Nanobody design against a DUF222 domain-containing protein from Bacteroidota

Target sequence, possibly a single domain of the protein: MSGVNTTLSKAEADGLVLALDRTEVLAATVAQLRKDLDLGEADLPLPAVSNAAFESLRAHVLHALERWQRIGSTGLSRAINRVDLTERMVDAAMSRGGFSELAGMMVLRCLQKVLLRKHFAQKG

Starting nanobody, numbered sequentially along the chain: QVQLVESGGGLVQAGGSLRLSCAASGRLSGLTAMGWFRQAPGKEREFVAVVLWSDNLADYAHSVKGRFTISRDNAKNTVYLQMNSLKPEDTAVYYCAVGDILSVDDDDFYWGQGTQVTVSS

This is the structural model for those sequences.
Amino acid sequence: MSGVNTTLSKAEADGLVLALDRTEVLAATVAQLRKDLDLGEADLPLPAVSNAAFESLRAHVLHALERWQRIGSTGLSRAINRVDLTERMVDAAMSRGGFSELAGMMVLRCLQKVLLRKHFAQKG
Amino acid sequence: QVQLVESGGGLVQAGGSLRLSCAASGRLSGLTAMGWFRQAPGKEREFVAVVLWSDNLADYAHSVKGRFTISRDNAKNTVYLQMNSLKPEDTAVYYCAVGDILSVDDDDFYWGQGTQVTVSS
Repeated sequence: MSGVNTTLSKAEADGLVLALDRTEVLAATVAQLRKDLDLGEADLPLPAVSNAAFESLRAHVLHALERWQRIGSTGLSRAINRVDLTERMVDAAMSRGGFSELAGMMVLRCLQKVLLRKHFAQKG
Repeated sequence: QVQLVESGGGLVQAGGSLRLSCAASGRLSGLTAMGWFRQAPGKEREFVAVVLWSDNLADYAHSVKGRFTISRDNAKNTVYLQMNSLKPEDTAVYYCAVGDILSVDDDDFYWGQGTQVTVSS
């Protein structure tokens, strides 16, 4: 059943992660994540540009998801909606690796939103 | 090389609707998003809407959000712009564009020739 894949390929994800090497893209992605997840600077600090930036963001998002689940907050469902994840995407992430995979997907989604806006909204 | 052909423009009264189409052909591999821009007389070209080729992630200019909807038919390599509640300020030449959001350089988009939309009061 090849071809029924609703998630990013490894190559697509790696390409997105490499875009975080650009300082402006990283800063905009952190801003987008803070807005969509309703997180402050202390919850989601801006990492240095490095090969560890993606994992730093994933880890902080994961912490927020786990906290929301533990306290029974509506924050998780609100975050899923605000970052524009479909039920199918969430289901795929949860079956692949739970909240850790979902957190990574949220970072990549916000990165996609930033790149879309940067490349299209800034042309013209 | 890539060819984009727009259609669906025309004259419509304020409050009316139009649906624009953009069919893409040629070497499309590596291109990740398609969208619409517009240029009114005496103004710079401005962004209208964009959608990722692979899924439903779309973005809109503030001025059209809630009124315009971008969609795609990947079997036909075609995107559509459904324009509802049209206003005279929507009058412009509408251009289709395709590009790659993963490019590290600002690569040129491929552009269509444009289709005129005129909204009368």

However plausible they look, the structures and binding effects described here were computed, and none was measured.

D55F sharply lowered predicted affinity relative to the starting design, which remained the baseline. Asp55 in CDR2 had formed a salt bridge with the target's Arg109, and with phenylalanine there, no reliable binding pose emerged. Removing the negative charge opposite that arginine was the likely cost.

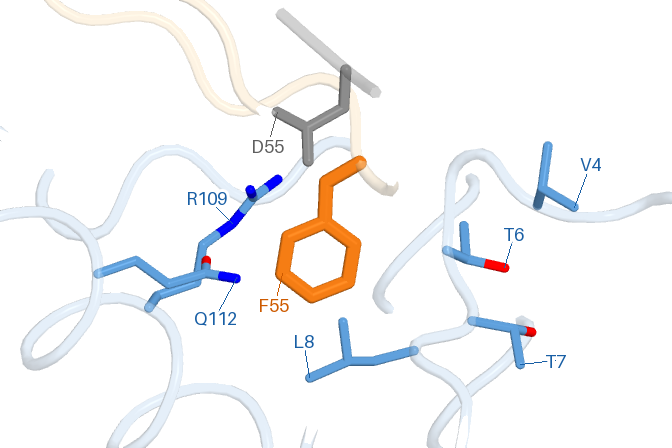
D55F near target Thr7, Leu8 and Arg109, with the old side chain gray, the new one orange and target residues blue. Each close-up shows one of several predicted models, with close polar atoms joined by dashes; the description keeps to bonds found in a majority of the models.

V50F also ranked far lower than the baseline. Val50 in CDR2 had rested against the target's Leu116 and Phe120, whereas the candidate could not be placed with confidence. The swap kept the position hydrophobic, so the ring's bulk was probably the problem.

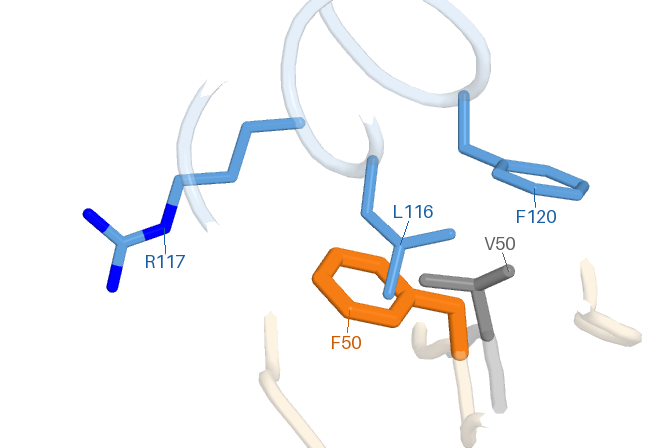
V50F beside target Leu116, Arg117 and Phe120.

L57W+I101L+F109W underperformed badly in silico. Leu57 in CDR2 had touched target Asp84, Arg109, Gln112, Lys113 and Leu116. In CDR3, Ile101 had met target Leu115 and Leu116, and Phe109 had met target His119, Phe120 and Lys123. No dependable complex was found. The tryptophans may have crowded the helix, but no swap could be blamed individually.

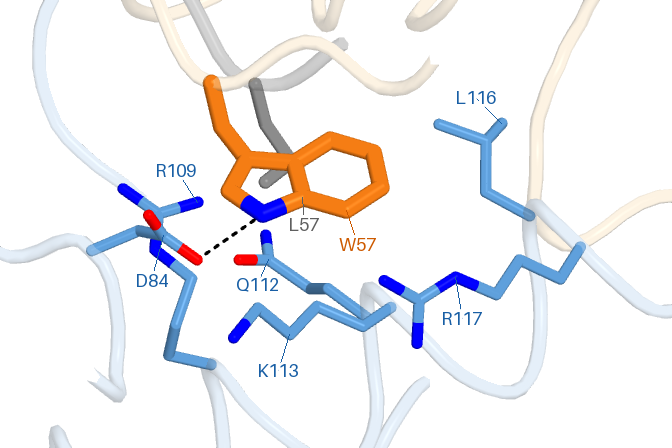
L57W among target Asp84, Arg109, Gln112, Lys113 and Leu116.

I101M+V104Q+F109W, all in CDR3, was disfavored by the calculation. Met101 kept target Leu116 but traded Leu115 for Gln112, Gln104 leaned on target Arg22, which valine had only grazed, and Trp109 hydrogen-bonded to target His119 but left Lys123. The binder's Ser103 backbone also bonded to that histidine. However, binder Ala33 and Phe47 lost target Phe120 and Ala121, respectively, and the lost packing may have outweighed the gains.

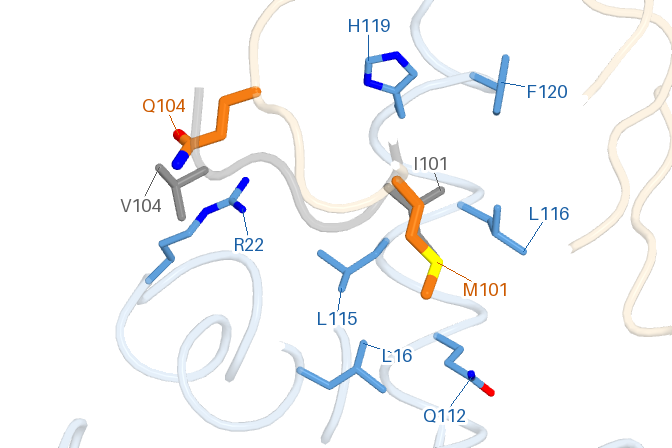
I101M+V104Q with target Arg22, Gln112, Leu115 and Leu116.

With L52F+D106L+D107F, predicted affinity fell steeply. Leu52 in CDR2 had packed against target Leu116. In CDR3, Asp106 had only brushed target His119 and Lys123, and Asp107 had no regular partner. The candidate lacked a convincing pose, leaving it unclear whether added bulk or lost charge mattered more.

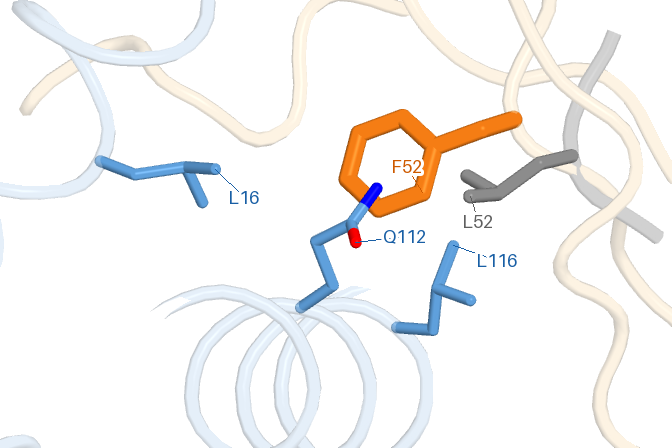
L52F near target Leu16, Gln112 and Leu116.

V50L was computed to be strongly unfavorable. The binder's Val50 had fitted against target Leu116 and Phe120, yet one extra carbon, with the branch moved outward, left the complex unresolved. Like the phenylalanine result, this suggested a tight space.

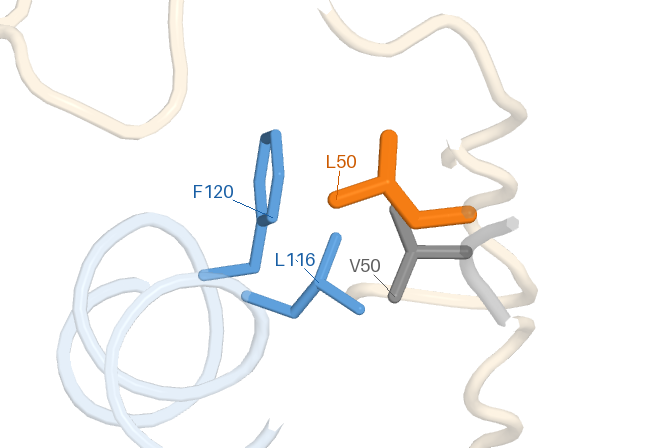
V50L beside target Leu116 and Phe120.

A33M+L52E+L57F ranked far below the baseline. Ala33 in CDR1 had touched target Phe120, and the binder's Leu52 and Leu57 had shared target Leu116. No trustworthy pose remained. Larger side chains or a charge beside this nonpolar patch could each have been responsible.

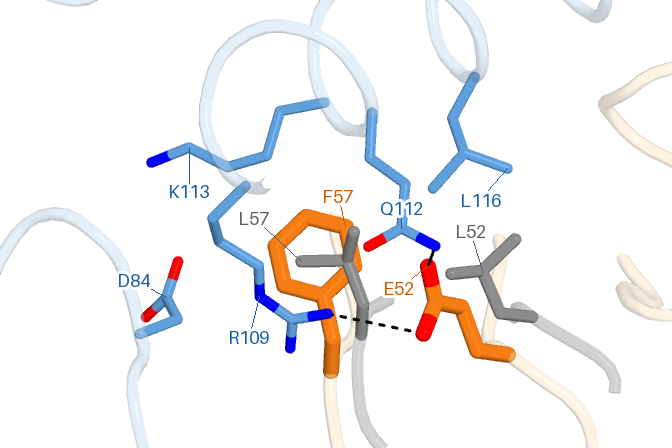
L52E+L57F with target Asp84, Arg109, Gln112 and Leu116.

V50I underperformed in silico, though less severely than the earlier swaps there. The binder's Ile50 still reached target Leu116 and Phe120, but the pose shifted. Binder Ser103 gained a backbone hydrogen bond to target His119, while binder Phe47 and Ile101 lost target Ala121 and Leu115, respectively. Valine-like branching perhaps softened the cost of the extra carbon.

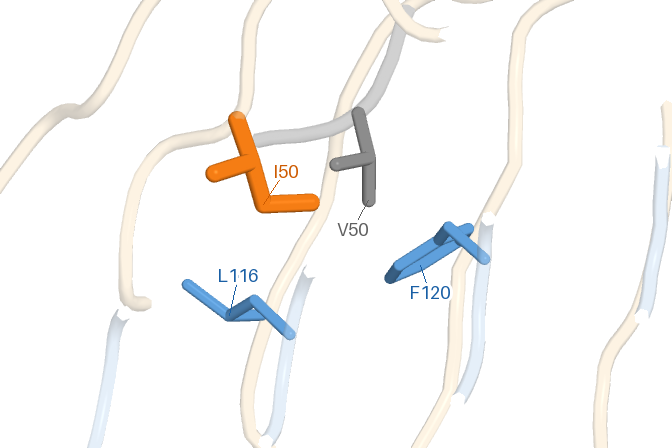
V50I next to target Leu116 and Phe120.

The calculation strongly disfavored G35R+L52D+I101M. Gly35 in CDR1 had lain just within reach of target Phe120, and binder Leu52 and Ile101 had both contacted target Leu116. The candidate's placement was uncertain, plausibly because the new charges faced hydrophobic surface.

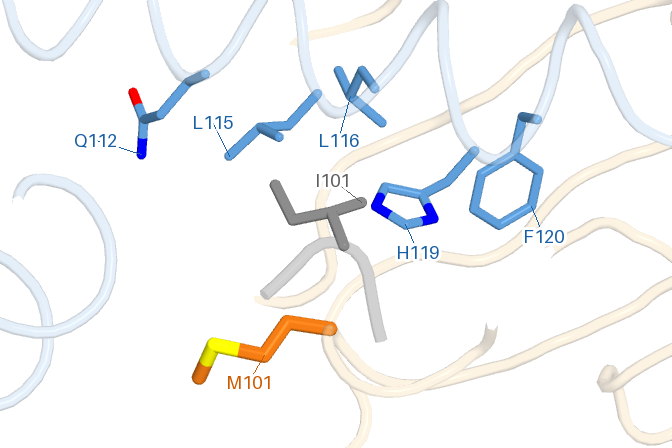
I101M laid onto the earlier design's pose, near target Gln112, Leu115 and Leu116.

F109L outperformed the starting design in silico and became the baseline. The smaller CDR3 side chain kept target Phe120 and Lys123 but released His119, which now hydrogen-bonded to the binder's Ser103 backbone. Binder Asp106 gained a salt bridge to target Lys118 and a backbone hydrogen bond to Lys123, while binder Asp59 lost its salt bridge to target Arg117. Leucine may have let CDR3 settle closer.

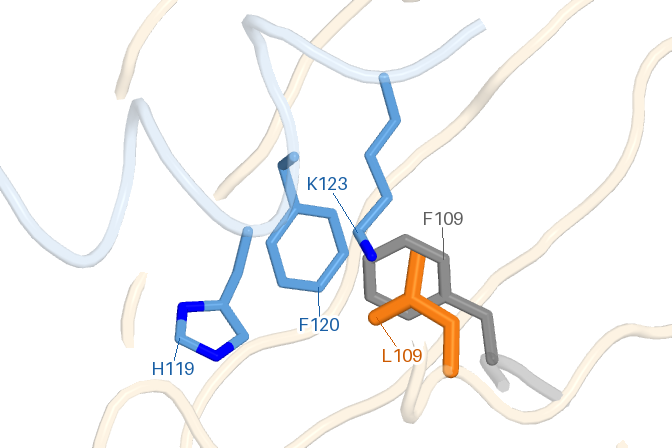
F109L with target His119, Phe120 and Lys123.

V50Q+L52D+L57M ranked far lower than this new baseline. The CDR2 side chains that had originally surrounded target Leu116 were all replaced, and no credible pose resulted. Burying an amide and a carboxylate there would probably be costly, although their effects were not separated.

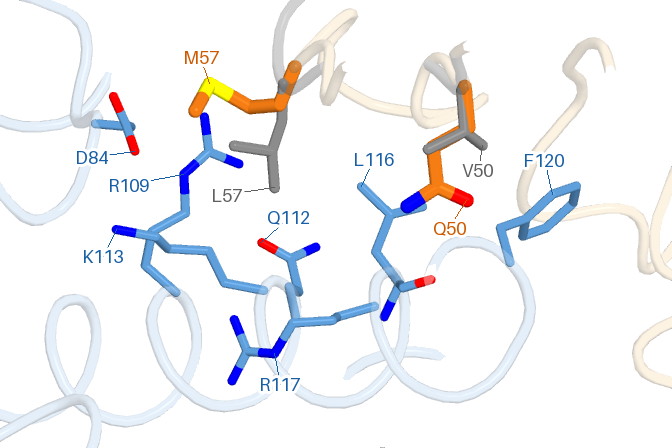
V50Q+L57M laid onto the earlier design's pose, near target Arg109, Leu116 and Phe120.

L31N raised predicted affinity and was carried forward. Leu31 in CDR1 had made no lasting contact, whereas asparagine hydrogen-bonded to the backbone of target Glu12. The binder's Gly30 backbone also bonded to that glutamate, and binder Val104 settled against target Arg22, though binder Asp106 lost its bridge to target Lys118. The small amide apparently gave CDR1 an anchor.

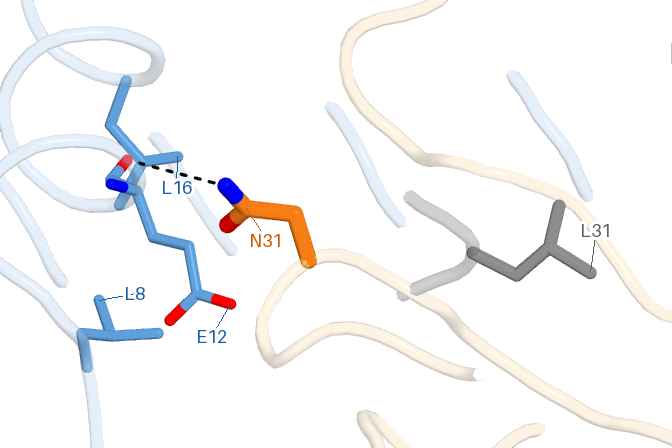
L31N near target Leu8, Glu12 and Leu16, with the old binder laid onto the new pose.

L57P was computed to be highly unfavorable. Proline in CDR2 kept target Arg109 and Lys113 but gave up Asp84, Gln112 and Leu116, and the salt bridge from binder Asp55 to target Arg109 broke. Its short reach and constrained backbone may both have contributed.

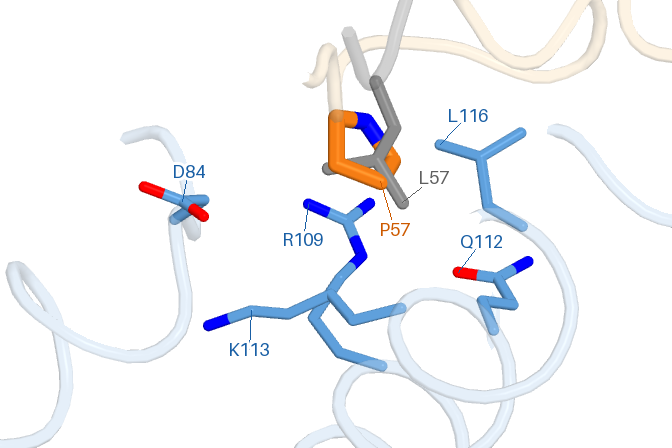
L57P among target Asp84, Arg109, Lys113 and Leu116.

N56G+G99I+L109F was favored by the calculation, and all three swaps entered the baseline. In CDR3, Gly99 had scarcely reached target Phe120, while Ile99 packed against both His119 and Phe120. The restored Phe109 met the same pair, leaving target Lys123. CDR2 position 56 had no stable contact before or after. Binder Phe47 lost target Ala121, and binder Leu57 lost target Gln112 and Lys113. Isoleucine filling a gap was a plausible explanation, but that swap was not tested alone.

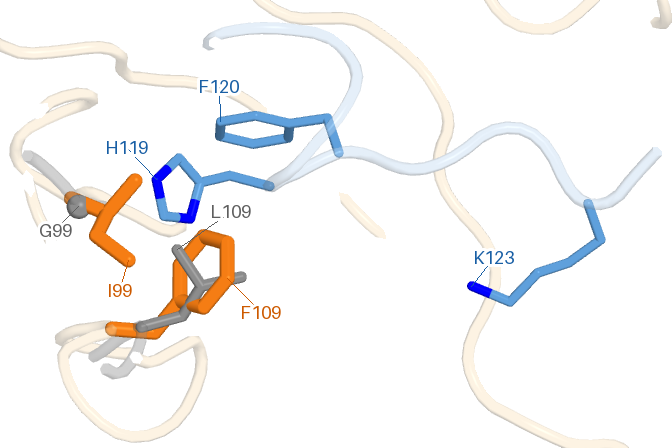
G99I+L109F beside target His119, Phe120 and Lys123.

With L57I, predicted affinity fell. Isoleucine in CDR2 retained leucine's contacts with target Asp84 and Arg109 and added Lys113, so the contacts did not explain the drop.

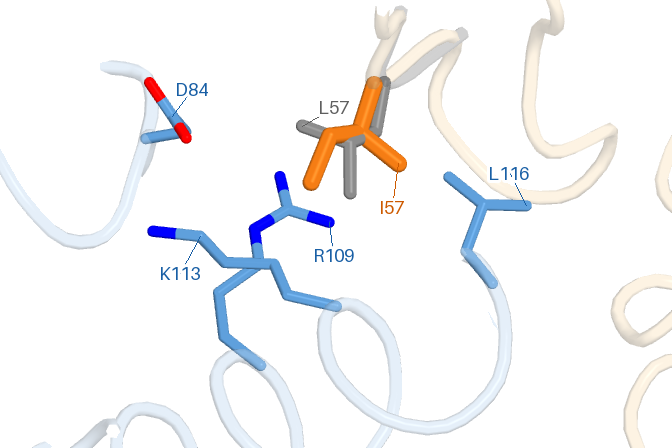
L57I with target Asp84, Arg109 and Lys113.

G30F underperformed in silico by a wide margin. The ring in CDR1 lay against target Leu8 and Glu12, but the pose moved, and binder positions 30 and 31 lost their hydrogen bonds to that glutamate. Glycine probably permitted the loop shape those bonds required.

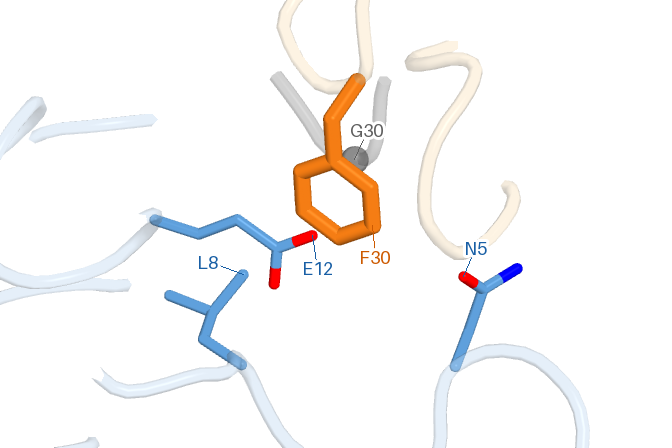
G30F near target Asn5, Leu8 and Glu12.

M34L left predicted affinity essentially unchanged and was not kept. Neither side chain at this CDR1 position steadily touched the target, consistent with a neutral exchange of similar hydrophobic residues.

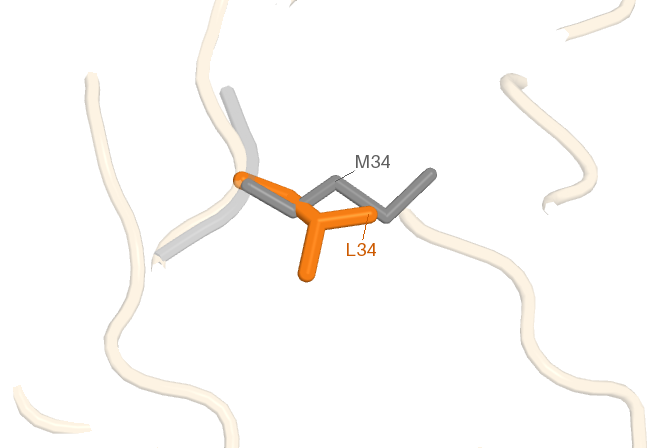
M34L, with no target residue close enough to draw.

S54V ranked about level with the baseline, which stayed as it was. Ser54 in CDR2 had touched target Leu8, and valine reached Thr6 and Thr7 as well, but the wider contact brought no clear computed benefit.

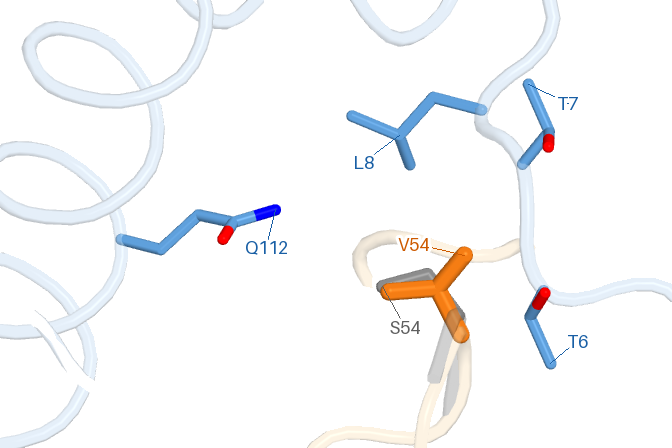
S54V beside target Thr6, Thr7 and Leu8.

The best design carried L31N+N56G+G99I, with position 109 back at phenylalanine. It ranked far higher than the start and had a confidently predicted interface.

Final nanobody: QVQLVESGGGLVQAGGSLRLSCAASGRLSGNTAMGWFRQAPGKEREFVAVVLWSDGLADYAHSVKGRFTISRDNAKNTVYLQMNSLKPEDTAVYYCAVIDILSVDDDDFYWGQGTQVTVSS

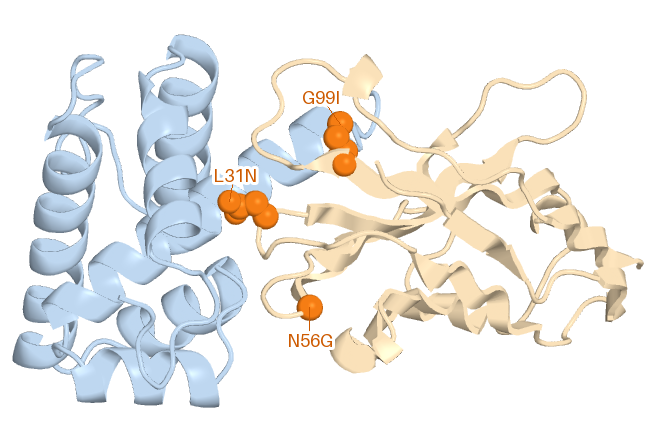
The whole final complex, with the target pale blue, the binder pale orange and side chains that differ from the start as orange spheres.

Overall, the predictions favored close hydrophobic packing along the target helix bearing Leu115, Leu116, His119 and Phe120. The binder supplied this through small Ala33 and Val50, aliphatic Ile99 and Ile101, and aromatic Phe109, supported by framework Phe37 and Phe47. Leucine was preferred at 109 while 99 was still glycine. Nearby, binder Leu52 met target Gln112, Leu102 covered target Gly15 and Leu16, and Val104 touched target Arg22.

Around that core, the predictions favored an acidic binder residue 55 and leucine at 57 facing target Arg109, glycine and asparagine at 30 and 31 bonding to target Glu12, and CDR3 hydrogen bonds to target His119. They disfavored anything larger than valine at binder position 50, proline or isoleucine at 57, and phenylalanine at 30 or 55. Acidic or aromatic residues at 52 also looked worth avoiding, although they were tried only alongside other swaps.